Student: A glycine in one strand of the target, ferrous iron transport protein A from Atopobiaceae, leaves its backbone open to a partner. How does our nanobody meet it?

The target sequence: MAEAPVASSGGGPALPLSLANPGSVLTVRKVRRGAAAQHLANLGFVEGAQVRVVNQTSAGTIVSIKGSQLGLDRDTARQVMCC

The starting nanobody: QVQLQESGGGLVMTGGSLRLSCAVSGRTSSVNTVAWFRQAPGKEREFVSGMVLSGGDTYSADSVKDRFTISRDKTKNTVYLQMNSLKPEDTAVYYCAASLRVPGIYYMDRDRFLYWGQGTQVTVSS

Predicted starting complex, target first:
């Protein structure tokens, strides 16, 4: 795990990926149910996966996961809970 | 299948403007993202600017975000790249590309784009 939670043990505080600062390296805690959930899982957004926030844009959140960059629109980025 | 046709390339002076067009035809309901890429001599094809068609949201490479604007005319199924304040380093073949619909996700990696136009040359002289 590249980053420890700020809060107590047990996973610490989680925040939606849409609110993470650029440059942050986070661990996926869950992907909330939604239209993109299955596809995100296929792309590696599963509990324990490491994701780096590359940038936040008006179109959404650009991340790096498993060596690839991709964008999540605002609604989808809100569904990815990270710590 | 999706077909893409670029137009509007040409020779322009430094500081000038040019508007590229990409006509999108075929099974266009399956397309989620239309993006522009460019390839300068001896370099890899690189992402320039893209648009998520369902919502019209746009995203651009940092090197062009203040100078290039992507837009769309839904009635003509055409995506435009307005290029302002052109520099010699903008000289390249510009390609229009399309990726298939993936809800909530958009791509910048050329390997994620399945359909490509033939390209249009943009040359910026000093």
């Amino acid at each position: 795990m590249a980053e420890a939670p700020v809060a107590s043990s047990g996973g610490g505080p989680a925040l939606p990926l849409s609110l993470a600062n650029p440059g942050s390296v986070l661990t996926v805690r869950k992907v909330r149910r939604g239209a993109a959930a299955q596809h995100l899982a296929n792309l590696g957004f599963v509990e324990g996966a490491q994701v780096r926030v590359v940038n936040q844009t008006s179109a959404g959140t650009i991340v790096s996961i498993k060596g690839s960059q991709l964008g999540l629109d605002r609604d989808t980025a809100r569904q990815v809970m990270c710590c | 299948q999706v077909q893409l046709q670029e137009s509007g390339g040409g020779l322009v002076m430094t500081g000038g403007s040019l508007r590229l067009s990409c006509a999108v035809s075929g099974r266009t309901s399956s397309v989620n993202t239309v993006a522009w890429f460019r390839q300068a001599p001896g370099k890899e094809r690189e992402f320039v600017s893209g648009m998520v068609l369902s919502g019209g949201d746009t995203y651009s490479a940092d090197s062009v975000k203040d100078r290039f604007t992507i837009s769309r005319d839904k009635t003509k199924n055409t995506v435009y790249l307005q290029m302002n304040s052109l520099k010699p380093e903008d000289t390249a073949v510009y390609y229009c590309a399309a990726s298939l619909r993936v809800p909530g996700i958009y791509y910048m990696d050329r390997d994620r784009f399945l359909y490509w136009g033939q390209g249009t040359q943009v040359t910026v002289s000093s």

Tutor: That is Gly71, numbering each chain sequentially rather than by an antibody scheme. In the binder's CDR3 loop, Tyr106 pairs backbones with it, as Gly104 does with the target's Asp73. Neighboring side chains cover a largely hydrophobic patch of helix and strand. All structures and binding effects here are computed, and none has been tested experimentally.

Student: What happens with glutamate in place of the binder's Asp57, in CDR2?

Tutor: Predicted affinity is about the same, so the parent sequence, our best so far, stays. Either acid rests against the target's Ala59, and the extra length finds no new partner.

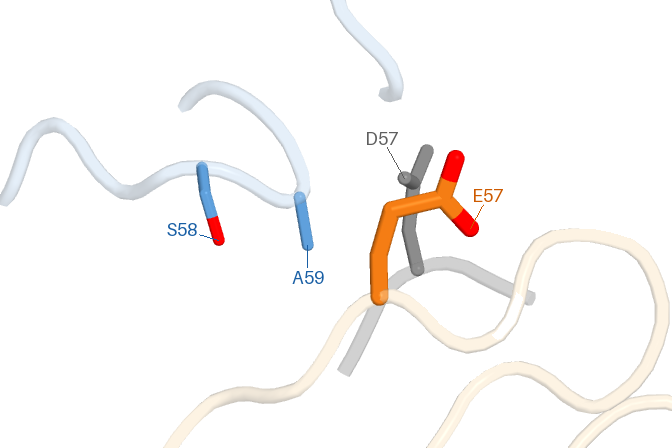
Glutamate (orange) in place of Asp57 (gray), with the target's Ser58 and Ala59 (blue). Throughout, dashed lines are the polar contacts of just the one model drawn; the text counts only contacts that most of the models share.

Student: And in CDR3, valine in place of Ile105 with glycine in place of Tyr106?

Tutor: This mutant underperforms badly in silico and has no reliable pose. In the parent, Ile105 lies against the target's helical His39, Leu40 and Leu43, while Tyr106 covers its Ala59, Gly71 and Leu72. Trimming both probably removes too much packing.

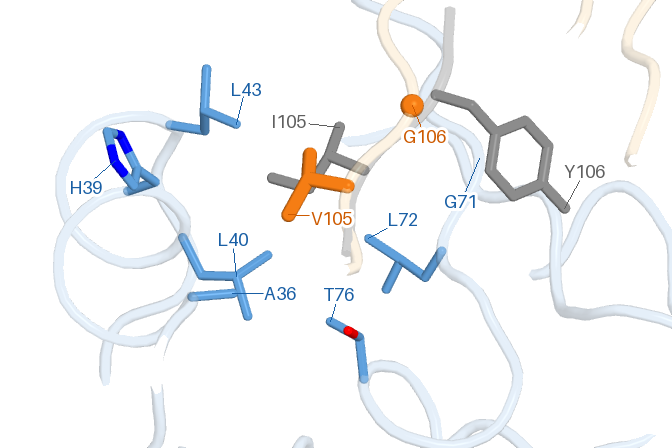
Valine in place of Ile105 and glycine in place of Tyr106, with the target's His39, Leu40, Leu43 and Gly71.

Student: Suppose valine in place of Ile105 comes with asparagine in place of Tyr107?

Tutor: Predicted affinity decreases sharply, and the binder's placement becomes uncertain. Tyr107 normally leans on the target's Leu70, which a small polar amide would cover poorly, but the valine may share the blame.

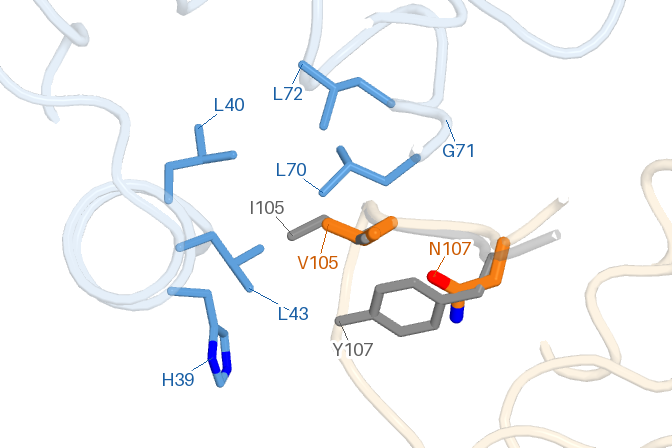
Valine in place of Ile105 and asparagine in place of Tyr107, with the target's His39, Leu43 and Leu70.

Student: What about aspartate in place of Tyr106 and phenylalanine in place of Arg112, also in CDR3?

Tutor: The predicted effect is strongly negative, with no dependable pose. Arg112 only grazes the target's Leu43, so I suspect the exchange of a well-packed ring for a charge at 106, though this pair cannot prove it.

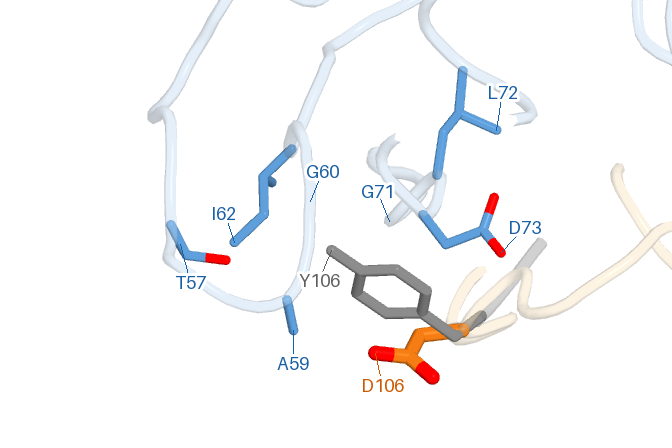
Aspartate in place of Tyr106, with the target's Ala59, Gly60, Gly71 and Leu72.

Student: And phenylalanine in place of Tyr106?

Tutor: It is predicted to bind more tightly and becomes the parent sequence. The hydroxyl's hydrogen bonds to the backbone of the target's Ala59 and Gly60 disappear, yet the ring keeps its packing and adds the target's Gly60 and Ile62. Backbone pairing with Gly71 survives. Perhaps those hydrogen bonds do not repay the cost of taking the hydroxyl out of water.

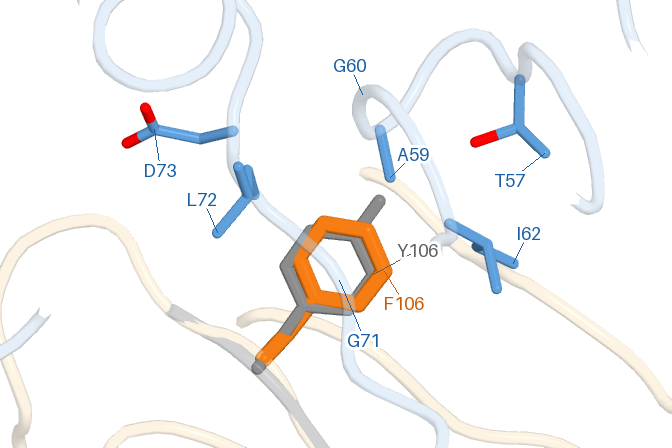
Phenylalanine in place of Tyr106, with the target's Ala59, Gly60, Ile62 and Gly71.

Student: In CDR1, how about glycine in place of Asn32 and serine in place of Thr33?

Tutor: The predicted effect is positive, and both mutations carry forward. Neither position touches the target consistently, before or after, so the contacts do not explain the gain.

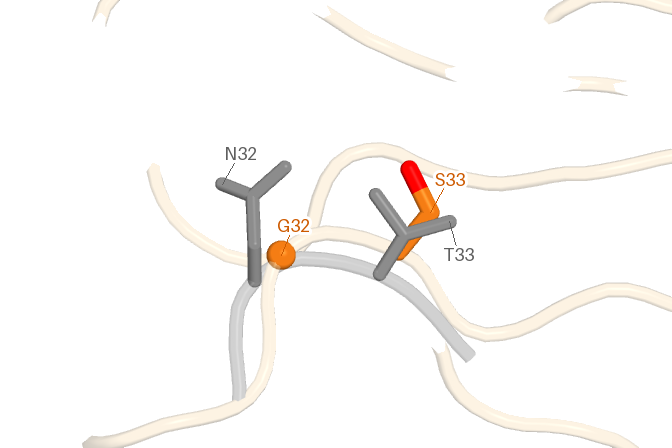
Glycine in place of Asn32 and serine in place of Thr33, with no target residue near enough to draw.

Student: What of lysine in place of Phe106 and tyrosine in place of Met108?

Tutor: That mutant is predicted to bind far more weakly. Tyr108 keeps methionine's contacts with the target's Ile62, Gln69 and Leu70. Lys106 holds only the target's Gly71, whereas the parent's ring also reaches Ala59, Gly60, Ile62, Leu72 and Asp73. CDR2 loses contacts too, and gains elsewhere in CDR3 apparently cannot compensate.

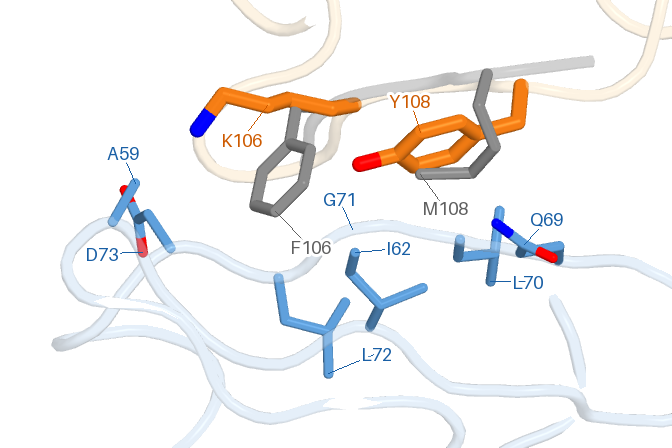
Lysine in place of Phe106 and tyrosine in place of Met108, with the target's Ile62, Leu70 and Gly71.

Student: And tyrosine in place of Gly104 with asparagine in place of Ile105?

Tutor: Predicted affinity decreases steeply, and no trustworthy pose emerges. A bulky ring might disturb the backbone bond from position 104 to the target's Asp73, while asparagine gives up the nonpolar side chain that meets the target's His39.

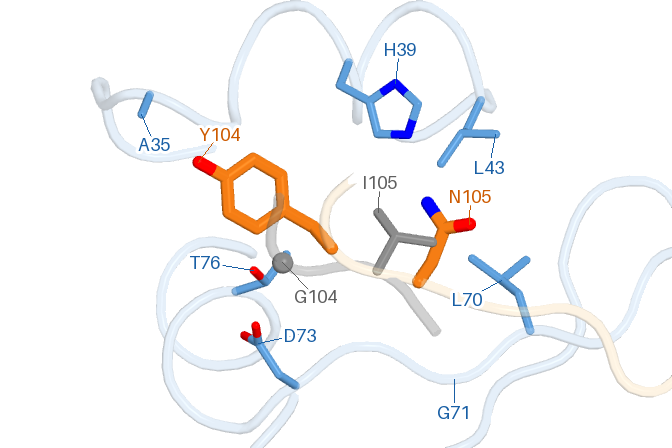
Tyrosine in place of Gly104 and asparagine in place of Ile105, with the target's His39, Asp73 and Thr76.

Student: What does aspartate in place of Phe106 do alone?

Tutor: It is predicted to bind much worse, without a settled pose. This isolates position 106. A short, charged side chain probably cannot replace the ring's packing, and the target's nearby Asp73 may repel it.

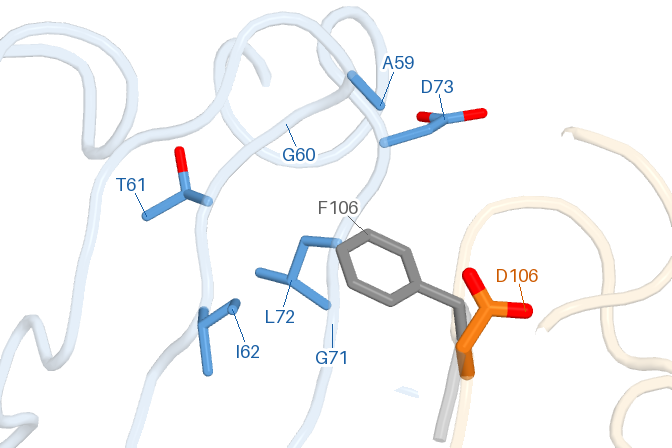
Aspartate in place of Phe106, with the target's Ile62, Gly71, Leu72 and Asp73.

Student: How about asparagine in place of Phe106, plus tryptophan in place of Tyr59 in CDR2?

Tutor: The pair greatly underperforms in silico. Asn106 retains the backbone bond to Gly71 but none of the ring's packing, suggesting that this bond is not enough. The binder's residue 59 also shifts, keeping the target's Ile62 but trading its Thr57 and Ala59 for Gly71, so either mutation could contribute.

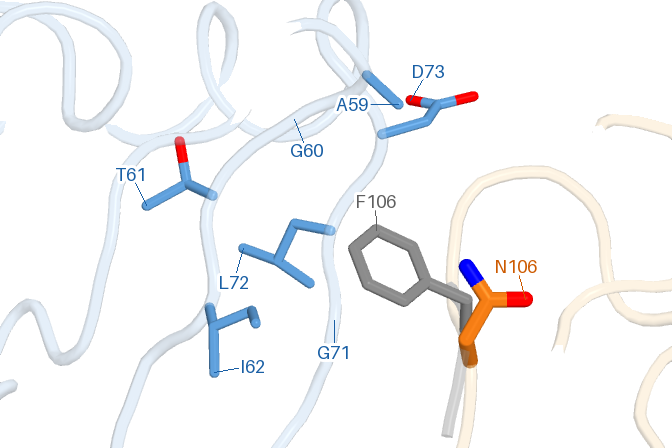
Asparagine in place of Phe106, with the target's Ala59, Ile62 and Gly71.

Student: And valine in place of Asp57 with methionine in place of Gly104?

Tutor: Here the predicted effect is large and negative. Met104 keeps the backbone bond and reaches the target's Ala36 and Thr76. However, the target's His39 loses Ile105, its Asp73 loses Phe106, and its Ser58 loses residue 57. The added bulk may displace its neighbors, so a new contact need not be a net gain.

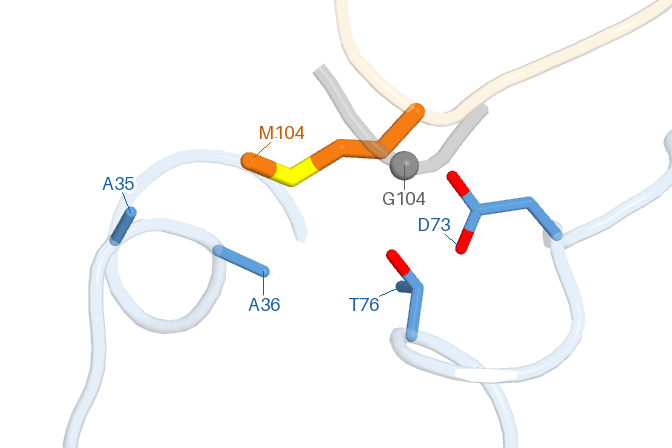
Methionine in place of Gly104, with the target's Ala35, Ala36, Asp73 and Thr76.

Student: What about asparagine in place of Asp57?

Tutor: The predicted effect is roughly neutral, and the parent sequence stands. The amide touches the target's Ser58 and Ala59 just as the acid does, so the charge seems dispensable.

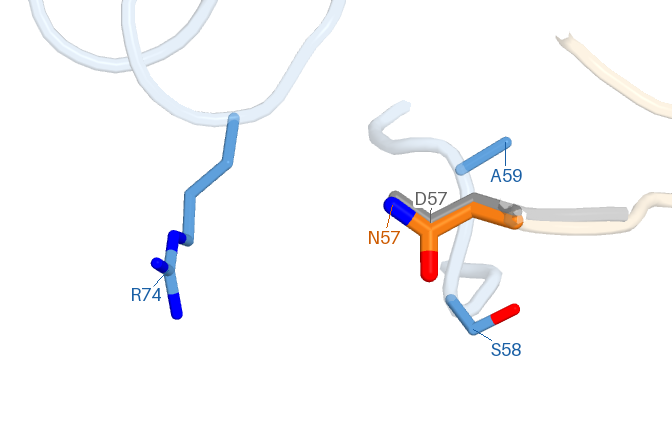
Asparagine in place of Asp57, with the target's Ser58, Ala59 and Arg74.

Student: And tryptophan in place of both Phe106 and Tyr107?

Tutor: This mutant is predicted to bind more weakly. Trp107 settles against the target's Leu43 and Leu70, where tyrosine now only brushes Leu70. But Trp106 loses the target's Gly60, Leu72 and Asp73, and the binder's Met108 slips off Leu70. The larger ring may fit poorly at 106.

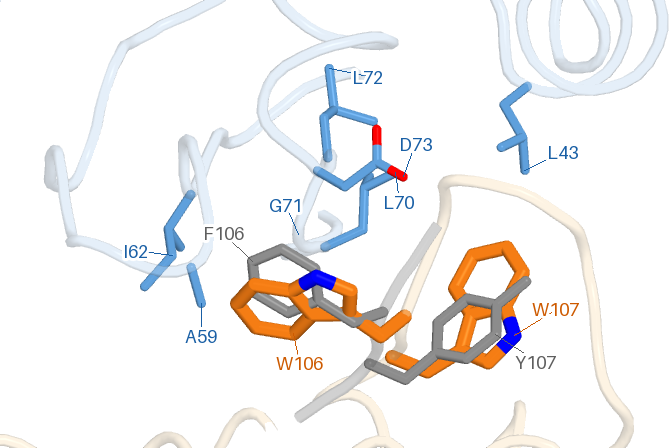
Tryptophan in place of Phe106 and Tyr107, with the target's Leu43, Ile62, Leu70 and Gly71.

Student: What follows from alanine in place of Gly104 and glutamine in place of Phe106?

Tutor: Predicted affinity decreases greatly, leaving no credible pose. That fits the other polar replacements at 106, although the alanine's share is unknown.

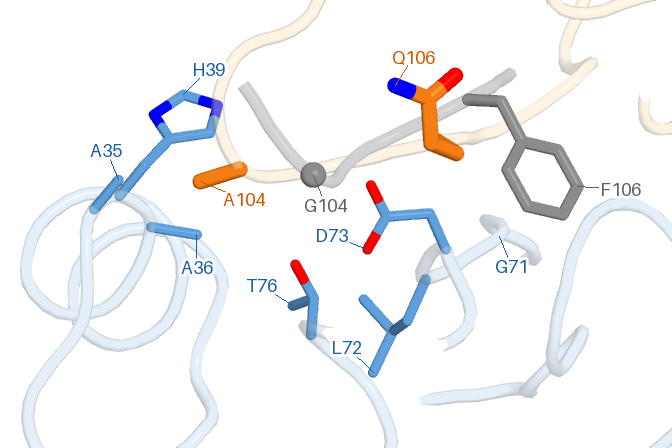
Alanine in place of Gly104 and glutamine in place of Phe106, laid onto the parent's pose, with the target's Ala36, Gly71 and Asp73.

Student: How about phenylalanine in place of Met108 and tyrosine in place of Phe113, both in CDR3?

Tutor: This mutant outperforms the parent sequence in silico and replaces it. Phe108 keeps the packing against the target's Ile62, Gln69 and Leu70 and adds a backbone hydrogen bond to Gln69. Tyr107 now meets the target's Leu43 and Leu70, while CDR2 gives up its Thr57 and Ser58 and gains Gly71. A rigid ring may steady the loop along the strand. Tyr113 makes no lasting contact, but an indirect contribution remains possible.

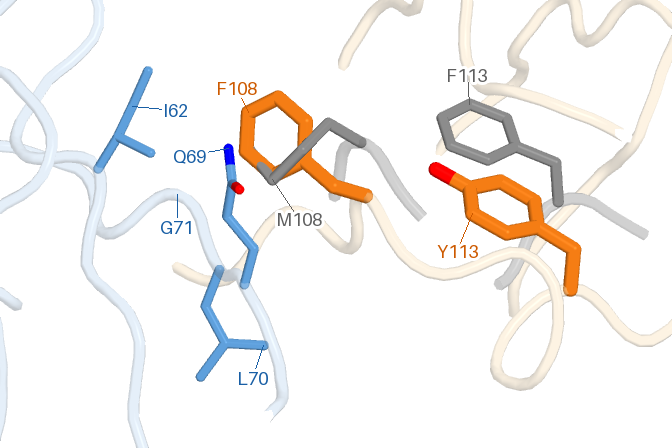
Phenylalanine in place of Met108 and tyrosine in place of Phe113, with the target's Ile62, Gln69 and Leu70.

Student: And tyrosine in place of Phe106 with isoleucine in place of Phe108?

Tutor: It is predicted to bind far worse. Tyr106 actually touches more of the target than Phe106, which in this parent's model holds only Gly71. Ile108, though, keeps just the target's Ile62, losing Leu70 and Gln69 along with the backbone bond, and the binder's Tyr59 and Ile105 lose packing. Branching near the backbone may suit 108 poorly, and the restored hydroxyl may also cost something.

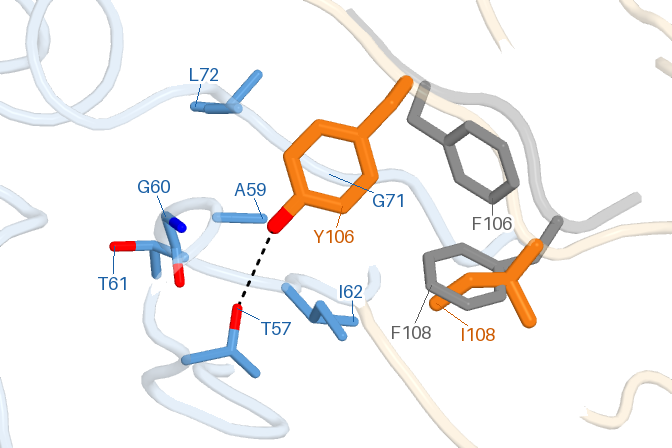
Tyrosine in place of Phe106 and isoleucine in place of Phe108, with the target's Ala59, Ile62, Gly71 and Leu72.

Student: What about leucine in place of Tyr59 and threonine in place of Tyr107?

Tutor: The predicted effect is heavily negative, and the pose is unresolved. The parent's Tyr59 covers the target's Ala59, Ile62 and Gly71, and Tyr107 spans its Leu43 and Leu70. Smaller side chains probably fall short, though their effects cannot be separated.

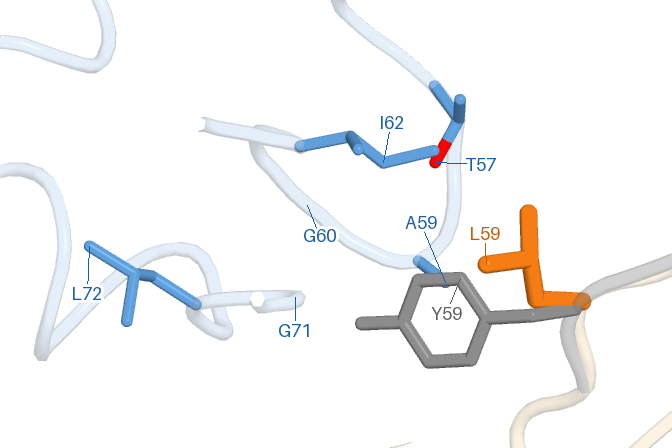
Leucine in place of Tyr59, laid onto the parent's pose, with the target's Ala59, Ile62 and Gly71.

Student: Which design comes out best?

Tutor: The one combining Gly32, Ser33, Phe106, Phe108 and Tyr113. It is predicted to bind far better than the start, with a confidently modeled interface.

Its sequence: QVQLQESGGGLVMTGGSLRLSCAVSGRTSSVGSVAWFRQAPGKEREFVSGMVLSGGDTYSADSVKDRFTISRDKTKNTVYLQMNSLKPEDTAVYYCAASLRVPGIFYFDRDRYLYWGQGTQVTVSS

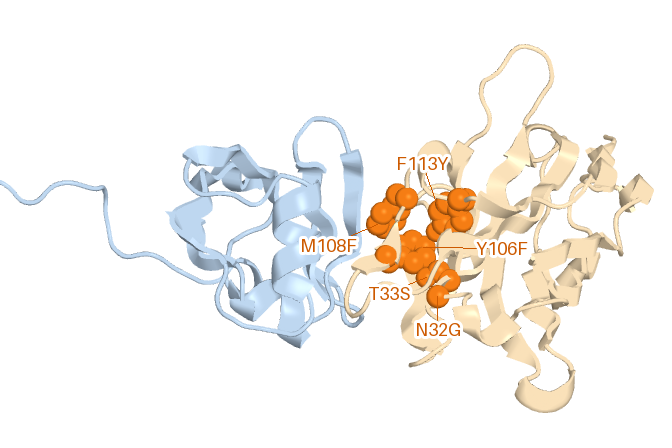
The final complex, with the target pale blue, the binder pale orange and side chains that differ from the start as orange spheres.

Student: So what does this target want from a binder?

Tutor: The predictions favor a CDR3 whose backbone at 104, 106 and 108 pairs with the target's Asp73, Gly71 and Gln69. Phenylalanine at 106 has the clearest support. Paired mutations also suggest phenylalanine at 108, glycine at 104, isoleucine at 105 against the helix, and aromatic rings at 59 and 107 over the target's hydrophobic side chains. Binder position 57 accepts aspartate, glutamate or asparagine. The predictions disfavor charged or small polar residues at 106 and, less certainly, bulk at 104 or shrinking the side chains that cover the hydrophobic patch.